# Mutating an antibody Fv against a Parcubacteria endonuclease

The binder covers a surface of strands, flanking helices and loops on an endonuclease from the Parcubacteria group, where hydrophobic side chains lie among charged ones.

Target sequence: MFFVYIIENNNGKLYIGQTYNLEKRILGHNELGKGYTSKFRPWKLVYSEKFDSRKEAMEREKYLKTGVGREWIKDNIKRA

Starting Fv: VH: EVQLVESGGGLVQPGKSLKLSCEASGFSIIGINLHWVRQAPGRGLESVAYINYNGSTKKYADAVKGRFTVSRDNAKNLLFLQMNILKSEDTAMYYCARTELPALYWGQGTMVTVSS VL: DIQMTQSPSSLPASLGDRVTINCQASQDIQGLVNWYQQKPGKAPKLLIYYANYLEDGVPSRFSGSGSGRDSSFTISSLESEDIGSYYCQQNFALPDTFGPGTKLEIK

Predicted starting complex, target first:
């Protein structure tokens, strides 16, 4: 099972990612990781979508990272 | 303002067919994955069917495979459940639901009673 | 399909009690569990999503935890309006299966 997810920080910043292990990935963003998102903690999961194939997940992630995808997020995903 | 409204339930005899509808209002179902969930009287919740945002992926509970078909009309903002060869164990309240986190919205349900 | 078990099936409790309901999946679900409250004749109401996130408008006396296969749901101090049935649901794999439910009653 593959996941496309969106996390939001307290300032309304969004991060879009793809993973096969959502629990571990969210732990990395909020606690254990040292990458880009560690500078903007804490993060709340605001969207997830599951896929049977990695290809479908990658295509969805790519779409969500476009301008059209960002408008879809604004219109359709409940945010803090 | 987000609403899901089911319709098409009723009393039917075993072996007959029924088609349920779910109309979304306050949002477009374009890009949204949708779910049918049922609850027999005095019983728990049971997933029935799933359809992804473009209809390319459909999933069914084992109890309904081969008898039920889920479909969608994005232009009309509608979700459907075609129920064929109905059995008494299909008697339930049927809910349409939007399943993405965190905005899980449920309709009020439509009752299907299968009895001779 | 992922099977969900839930305990207890029936929970008589007194006002002010701390109550806990447990849920277990037949496989690792990475903590992707939702919790619903259902009143008689009503649609389910989302309380907790992704193990421990509180849905907006839900009182802070409700909480959840979980990872892997296991999750729990807690009401810190039971109130009379908390009577109803409670369901866990895995949101890891299709179809999104539910636990059998816990009927919470005031004794």
């Amino acid at each position: 099972m593959f996941f496309v997810y969106i996390i939001e920080n307290n300032n309304g910043k969004l991060y879009i990612g793809q993973t096969y292990n959502l629990e571990k990935r969210i732990l990395g963003h909020n606690e254990l990781g040292k990458g880009y998102t560690s500078k903007f903690r804490p993060w709340k999961l605001v969207y997830s979508e599951k896929f049977d194939s990695r290809k479908e997940a990658m295509e969805r992630e790519k779409y969500l990272k476009t301008g059209v995808g960002r408008e879809w997020i604004k219109d359709n995903i409940k945010r803090a | 303002e987000v609403q899901l409204v089911e319709s098409g339930g009723g009393l039917v005899q075993p072996g007959k067919s029924l088609k349920l509808s779910c109309e979304a209002s306050g949002f477009s179902i374009i890009g949204i994955n949708l779910h049918w969930v049922r609850q027999a009287p005095g019983r728990g919740l049971e997933s029935v069917a799933y359809i992804n945002y473009n209809g390319s992926t459909k999933k069914y509970a084992d109890a309904v495979k081969g008898r039920f078909t889920v479909s969608r009309d994005n232009a009309k903002n509608l979700l459907f459940l075609q129920m064929n060869i109905l059995k008494s164990e299909d008697t339930a309240m049927y809910y349409c639901a939007r399943t993405e986190l965190p905005a899980l919205y449920w309709g009020q349900g439509t009752m299907v009673t299968v009895s001779s | 399909d992922i099977q969900m078990t839930q305990s207890p099936s029936s929970l008589p409790a007194s006002l002010g009690d701390r109550v806990t309901i447990n849920c277990q999946a037949s496989q690792d679900i990475q903590g992707l569990v939702n919790w619903y409250q259902q009143k008689p004749g009503k649609a389910p109401k989302l309380l907790i999503y992704y193990a421990n996130y509180l849905e907006d408008g839900v009182p802070s006396r409700f909480s959840g935890s979980g990872s892997g296969r296991d999750s729990s749901f807690t009401i810190s101090s039971l109130e009379s309006e908390d009577i109803g049935s409670y369901y866990c649901q895995q949101n890891f794999a299709l179809p999104d299966t539910f636990g059998p439910g816990t009927k919470l009653e005031i004794k």

Binder residues are marked HC (heavy chain) or LC (light chain); unmarked residues are the target's. Numbering runs sequentially along each chain. All structures and effects on binding are computed, not measured. Each variant is built on and compared with the incumbent, the best design so far.

## HC I30Y

In CDR-H1, HC Ile30 hydrogen-bonds through its backbone to Trp72. Is tyrosine here affinity-enhancing, affinity-reducing or affinity-neutral?

Prediction: Affinity-neutral.

The bond persists, plausibly because it needs no particular side chain. The starting design stays.

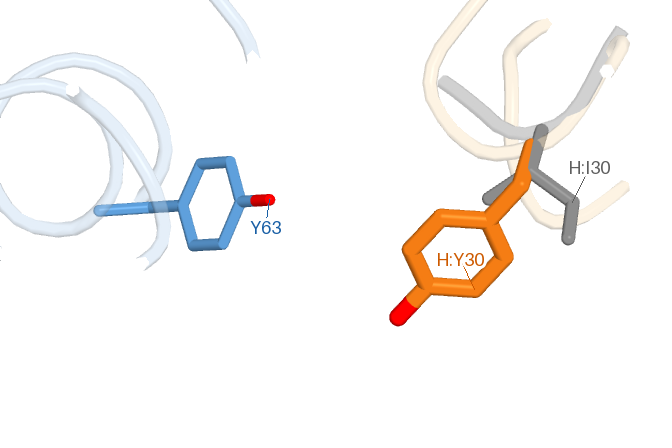
HC I30Y beside Tyr63, with the old side chain gray, the new one orange and the target blue. In every panel, a dashed line is a polar contact in that particular model; the text counts only contacts that most of the models share.

## HC I30V and I32F

HC Ile30 bonds to Trp72, and nearby HC Ile32 rests against it. Do valine and phenylalanine make a better, worse or equivalent binder?

Prediction: A better binder.

HC Val30 keeps the backbone bond, while HC Phe32 contacts both Trp72 and Asn76. The ring may cover this helical patch more fully, though neither mutation is tested alone. Both carry forward.

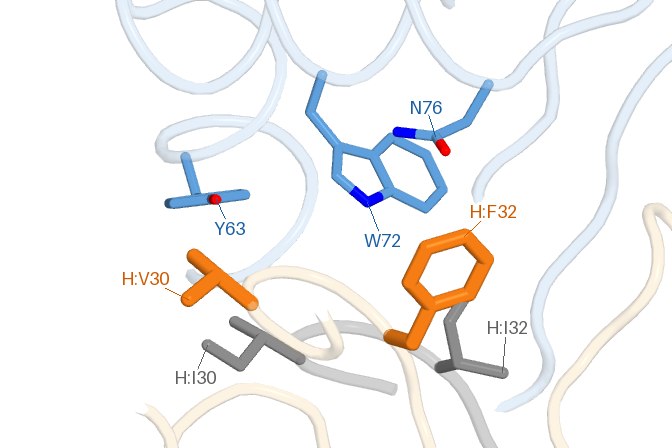
HC I30V and I32F with Tyr63, Trp72 and Asn76.

## HC Y53V

HC Tyr53 in CDR-H2 lies against Arg60. Does the valine variant lose or gain affinity?

Prediction: It loses affinity.

HC Val53 only grazes Glu49. A short, branched side chain probably cannot replace the broad face that tyrosine offers arginine.

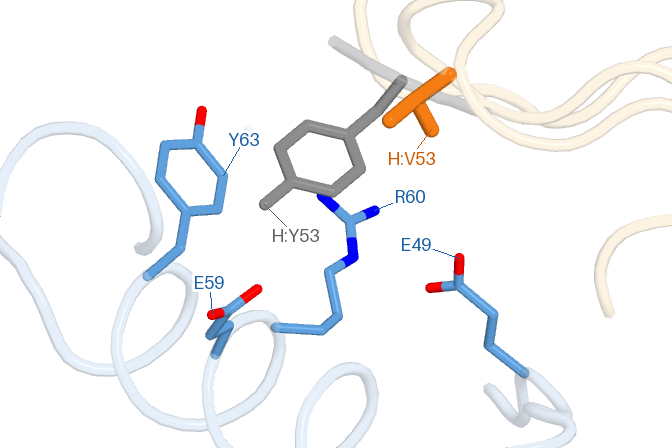
HC Y53V with Glu49 and Arg60.

## HC Y53H

With histidine replacing HC Tyr53 against Arg60, is binding tightened or loosened?

Prediction: Loosened, by the look of it.

HC His53 merely brushes Glu49 and Arg60, and LC Phe92 loses contact with Met1. A smaller, more polar ring seems insufficient, so tyrosine stays.

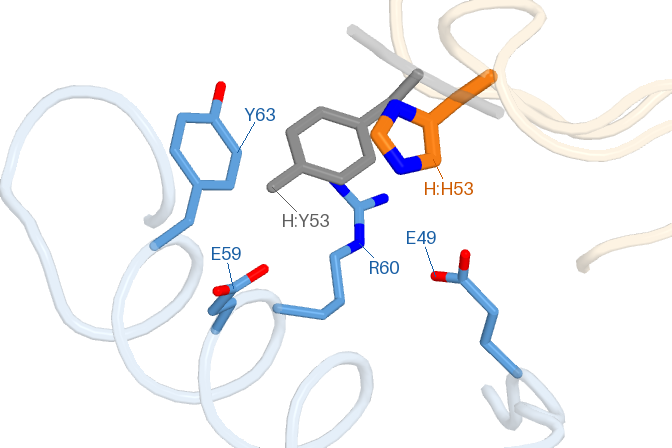
HC Y53H with Glu49 and Arg60.

## HC T99N, E100Y and P102S

In CDR-H3, HC Thr99 has no stable partner, HC Glu100 forms a salt bridge with Lys78, and HC Pro102 skims Ser48. Are these mutations expected to increase affinity?

Prediction: No; no change is expected.

HC Asn99 grazes Tyr47, HC Tyr100 contacts Ile77 and hydrogen-bonds to the Asn76 backbone, and HC Ser102 bonds to Ser48. These gains may only offset the loss of the salt bridge and proline's rigidity. The set is dropped.

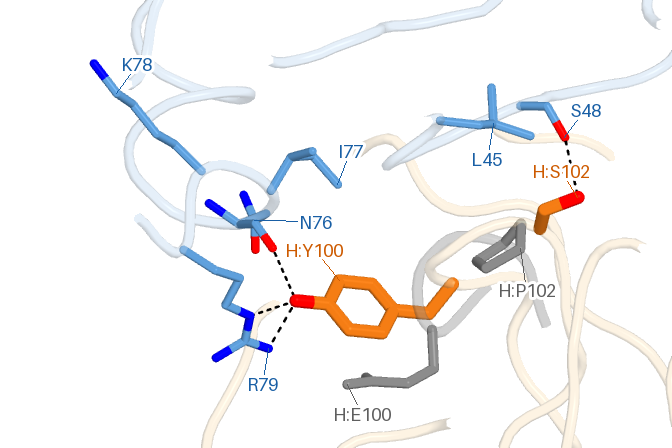
HC E100Y and P102S with Ser48, Asn76, Ile77 and Lys78.

## LC L32I

LC Leu32 in CDR-L1 nestles against Phe3 and Leu22. Is isoleucine affinity-enhancing, affinity-reducing or affinity-neutral?

Prediction: Affinity-reducing.

LC Ile32 keeps both partners, and packing is added elsewhere, so the contacts do not explain the decline. Leucine stays.

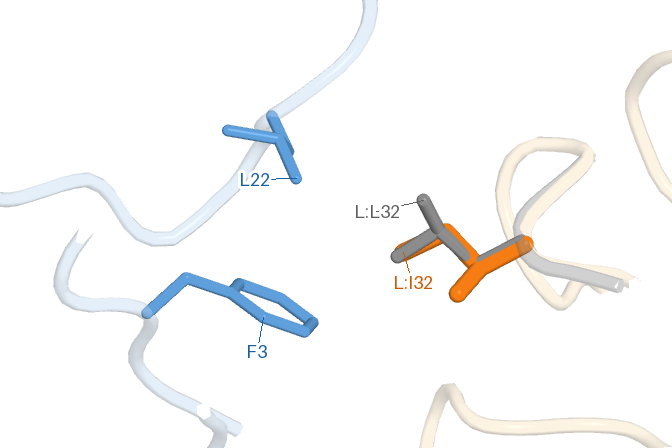
LC L32I with Phe3 and Leu22.

## LC Y50R and A93W

LC Tyr50 in CDR-L2 covers Leu45, and LC Ala93 in CDR-L3 touches Met1. Is the double mutant better, worse or equivalent?

Prediction: A worse binder.

Both contacts survive, and LC Arg50 adds a salt bridge to Glu23. However, LC Gln30 loses its bond to the Leu22 backbone, and LC Tyr53 leaves Lys44. The new charge pair may not repay that disturbance. Neither mutation is kept.

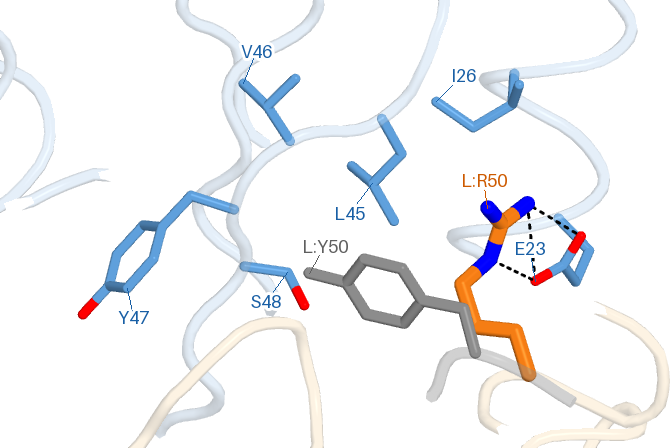
LC Y50R with Glu23, Ile26 and Leu45.

## HC T99N with LC G31K and N91S

HC Thr99 and LC Gly31 (CDR-L1) lack stable contacts, while LC Asn91 (CDR-L3) hydrogen-bonds to Lys50. Does this variant lose or gain affinity?

Prediction: It gains affinity.

HC Asn99 meets Tyr47, LC Lys31 lies against Glu23, and LC Ser91 bonds to Lys50 through its own backbone. HC Tyr53 also gains Phe51, and HC Leu101 gains Val46. Engaging two idle positions may help, as may a positive charge near Glu23, but no mutation can be singled out. All three carry forward.

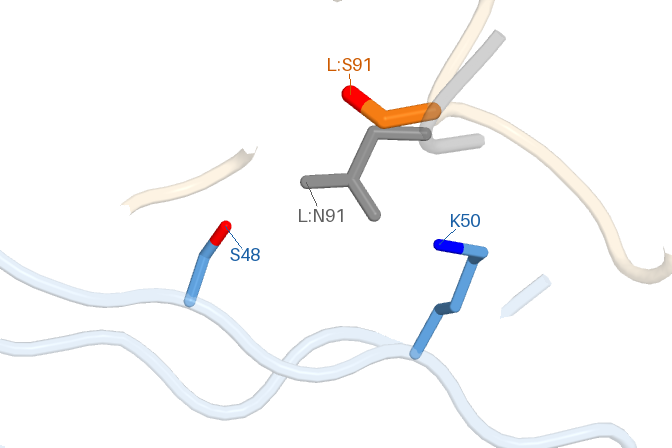
LC N91S with Ser48 and Lys50.

## LC Y50A

LC Tyr50 now spans Leu22 and Leu45. With alanine, is binding tightened or loosened?

Prediction: Greatly loosened, it appears.

LC Ala50 scarcely reaches Leu45, and LC Tyr49 trades its bond with Lys44 for one to the Leu45 backbone. Removing the ring probably uncovers the hydrophobic patch. Tyrosine stays.

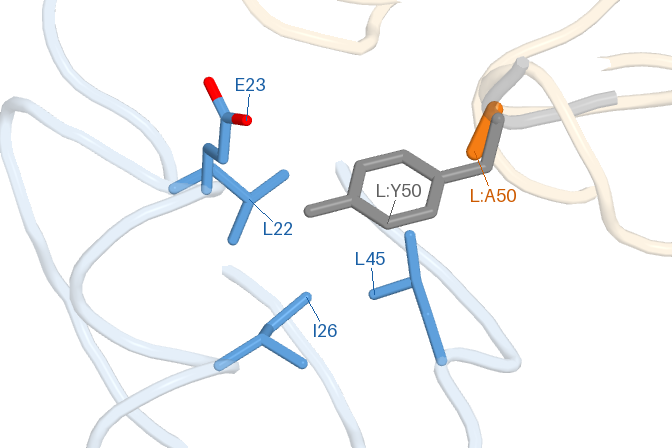
LC Y50A with Leu22 and Leu45.

## HC Y53L with LC Y49I

HC Tyr53 rests on Phe51 and Arg60, while the framework residue LC Tyr49 hydrogen-bonds to Lys44. Should replacing both increase affinity?

Prediction: No; a large decrease is expected.

The complex cannot be modelled reliably, so its contacts are unknown. Losing two rings and their hydroxyls is a plausible cause, and the incumbent stands.

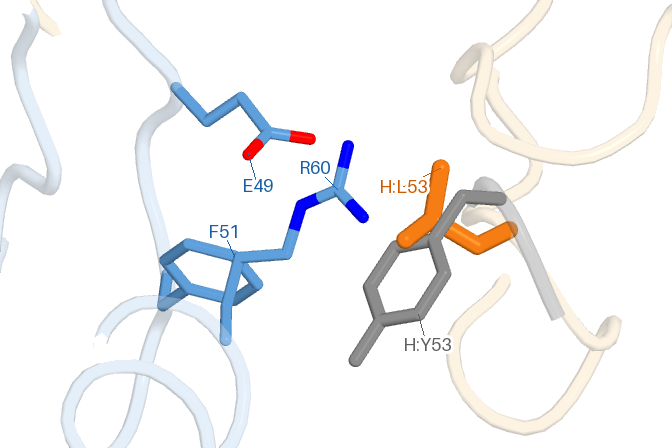
HC Y53L with Phe51 and Arg60.

## HC N52R and L101V with LC F92Y

HC Asn52 (CDR-H2) brushes Glu56, HC Leu101 (CDR-H3) contacts Val46, and LC Phe92 (CDR-L3) meets Phe3. Is this set affinity-enhancing, affinity-reducing or affinity-neutral?

Prediction: Affinity-reducing.

HC Arg52 gains a salt bridge to Glu56, packing with Phe51 and a bond to the Lys50 backbone. The other two keep their partners, while LC Gln30 loses packing against Glu23. The contacts offer no clear explanation, and the set is dropped.

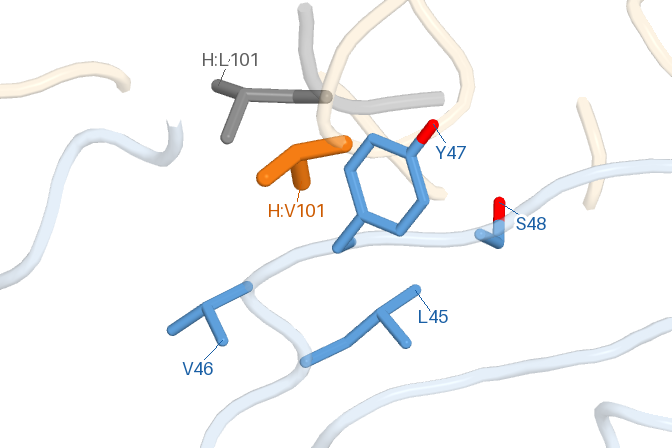
HC L101V with Leu45, Val46 and Tyr47.

## HC E100Y

HC Glu100 still pairs with Lys78. Does tyrosine alone make a better, worse or equivalent binder?

Prediction: A better binder.

HC Tyr100 gives up the salt bridge and only skims Arg79, while LC Tyr49 gains packing against Lys44. The benefit may be indirect; earlier, HC P102S or the different background may have masked it. The mutation carries forward.

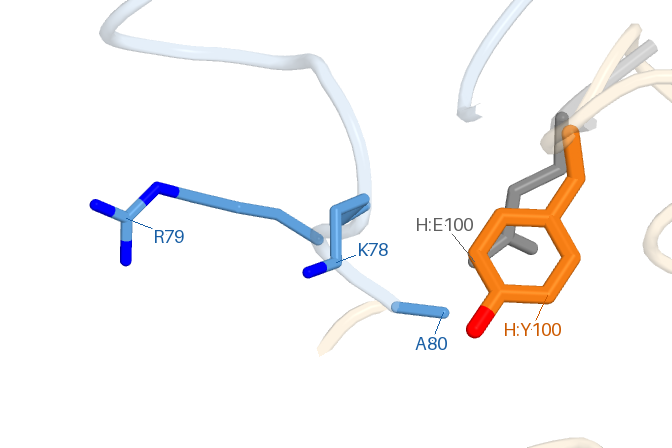
HC E100Y with Lys78 and Arg79.

## HC Y100K with LC Y50P and L94Y

HC Tyr100 skims Arg79, LC Tyr50 covers Leu45, and LC Leu94 (CDR-L3) lies along Lys50. Does this variant lose or gain affinity?

Prediction: It loses a great deal.

HC Lys100 finds no stable partner, and LC Pro50 hardly reaches Leu45, although LC Tyr94 adds contact with Met1 and a bond to the Lys50 backbone. Losing the LC Tyr50 ring is a likely contributor, given LC Y50A. Nothing is kept.

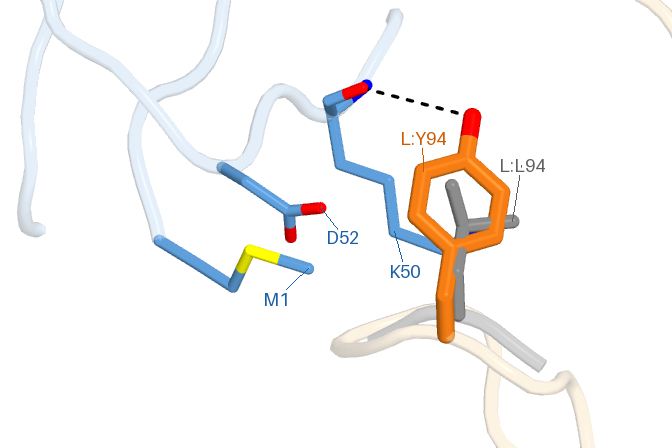
LC L94Y with Met1 and Lys50.

## LC K31N, L54N and L94T

LC Lys31 contacts Glu23, LC Leu54 (CDR-L2) grazes Lys44, and LC Leu94 flanks Lys50. Do these mutations tighten or loosen binding?

Prediction: They appear to loosen it sharply.

LC Asn31 retains Glu23 but lacks a complementary charge, LC Asn54 has no stable contact, and LC Thr94 only brushes Met1 and Lys50. HC Thr57 also loses its bond to Glu56. Lost charge and hydrophobic packing could both matter. The incumbent stands.

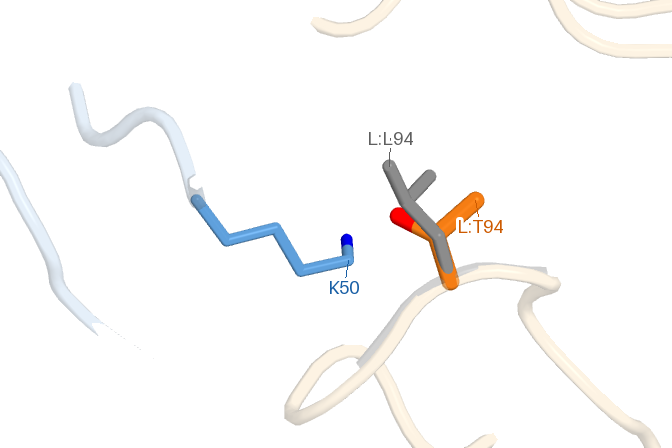
LC L94T with Lys50.

## HC V30I, F32Y and N99Q

HC Val30 bonds to Trp72, HC Phe32 covers Trp72 and Asn76, and HC Asn99 now lightly touches Tyr47, Ser48 and Glu49. Should these conservative mutations increase affinity?

Prediction: No; a large decrease is expected.

The CDR-H1 contacts persist, with new hydrogen bonds from HC Tyr32 to Asn76 and from HC Gln99 to the Ser48 backbone. LC Tyr49 loses packing against Lys44, but the contacts hardly explain so large a drop. The set is discarded.

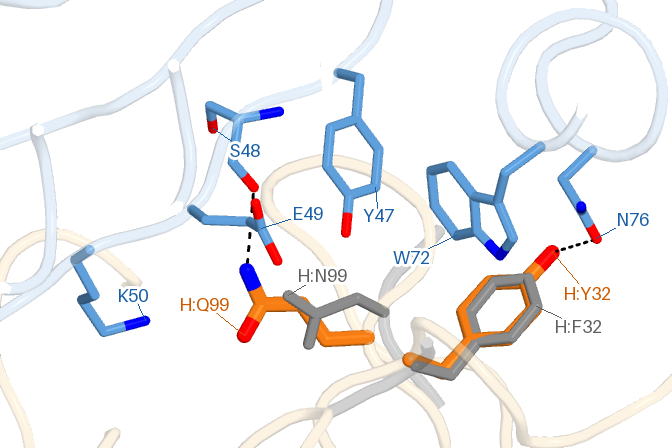
HC F32Y and N99Q with Ser48, Trp72 and Asn76.

## HC N33R with LC Q30N and L94A

HC Asn33 (CDR-H1) grazes Glu49, and LC Leu94 flanks Lys50. LC Gln30 (CDR-L1) contacts Asn21 and Glu23 and bonds to the backbones of Leu22 and Glu23. Is this set affinity-enhancing, affinity-reducing or affinity-neutral?

Prediction: Strongly affinity-reducing.

No dependable binding arrangement emerges. Arginine may crowd the interface while the shortened LC side chains fall out of reach, but these effects cannot be separated. None is kept.

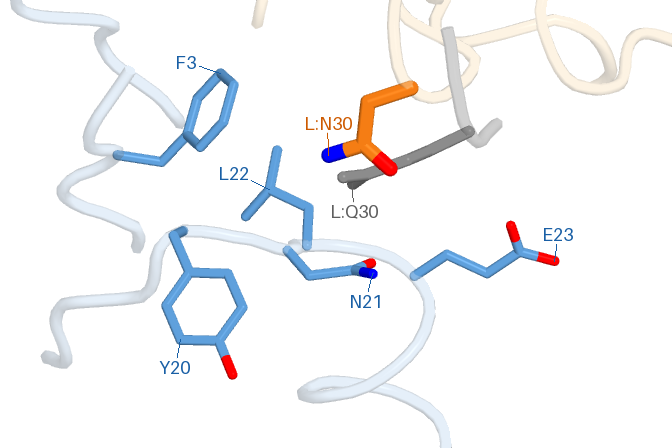
LC Q30N with Asn21, Leu22 and Glu23.

## The resulting design

The best design carries HC I30V, I32F, T99N and E100Y with LC G31K and N91S. It is predicted to bind far better than the start, through a confidently modelled interface.

Final Fv: VH: EVQLVESGGGLVQPGKSLKLSCEASGFSIVGFNLHWVRQAPGRGLESVAYINYNGSTKKYADAVKGRFTVSRDNAKNLLFLQMNILKSEDTAMYYCARNYLPALYWGQGTMVTVSS VL: DIQMTQSPSSLPASLGDRVTINCQASQDIQKLVNWYQQKPGKAPKLLIYYANYLEDGVPSRFSGSGSGRDSSFTISSLESEDIGSYYCQQSFALPDTFGPGTKLEIK

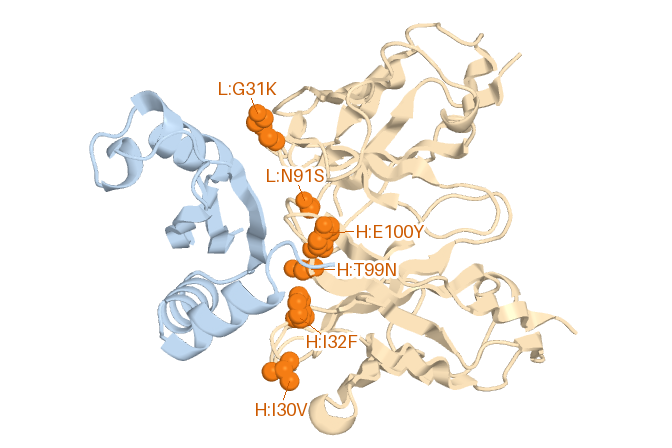
The final complex, with the target pale blue, the binder pale orange and the mutated side chains as orange spheres.

## What this target wants

The predictions favor aromatic cover: LC Tyr50 on Leu45, HC Tyr53 on Phe51 and Arg60, and probably HC Phe32 on Trp72 and Asn76. They prefer leucine to isoleucine at LC 32, against Phe3 and Leu22, and tyrosine to glutamate at HC 100.

With less direct evidence, they favor keeping LC Gln30 and LC Lys31 near Glu23, and hydrophobic LC Leu94 beside Lys50. Salt bridges from LC Asp96 to Lys50 and HC Lys59 to Asp52 appear in both the starting and final models but are untested.

The predictions argue against shrinking LC Tyr50 or HC Tyr53, and against trusting a mutation because it looks conservative or adds a polar contact: several variants gain hydrogen bonds or salt bridges yet are expected to bind worse.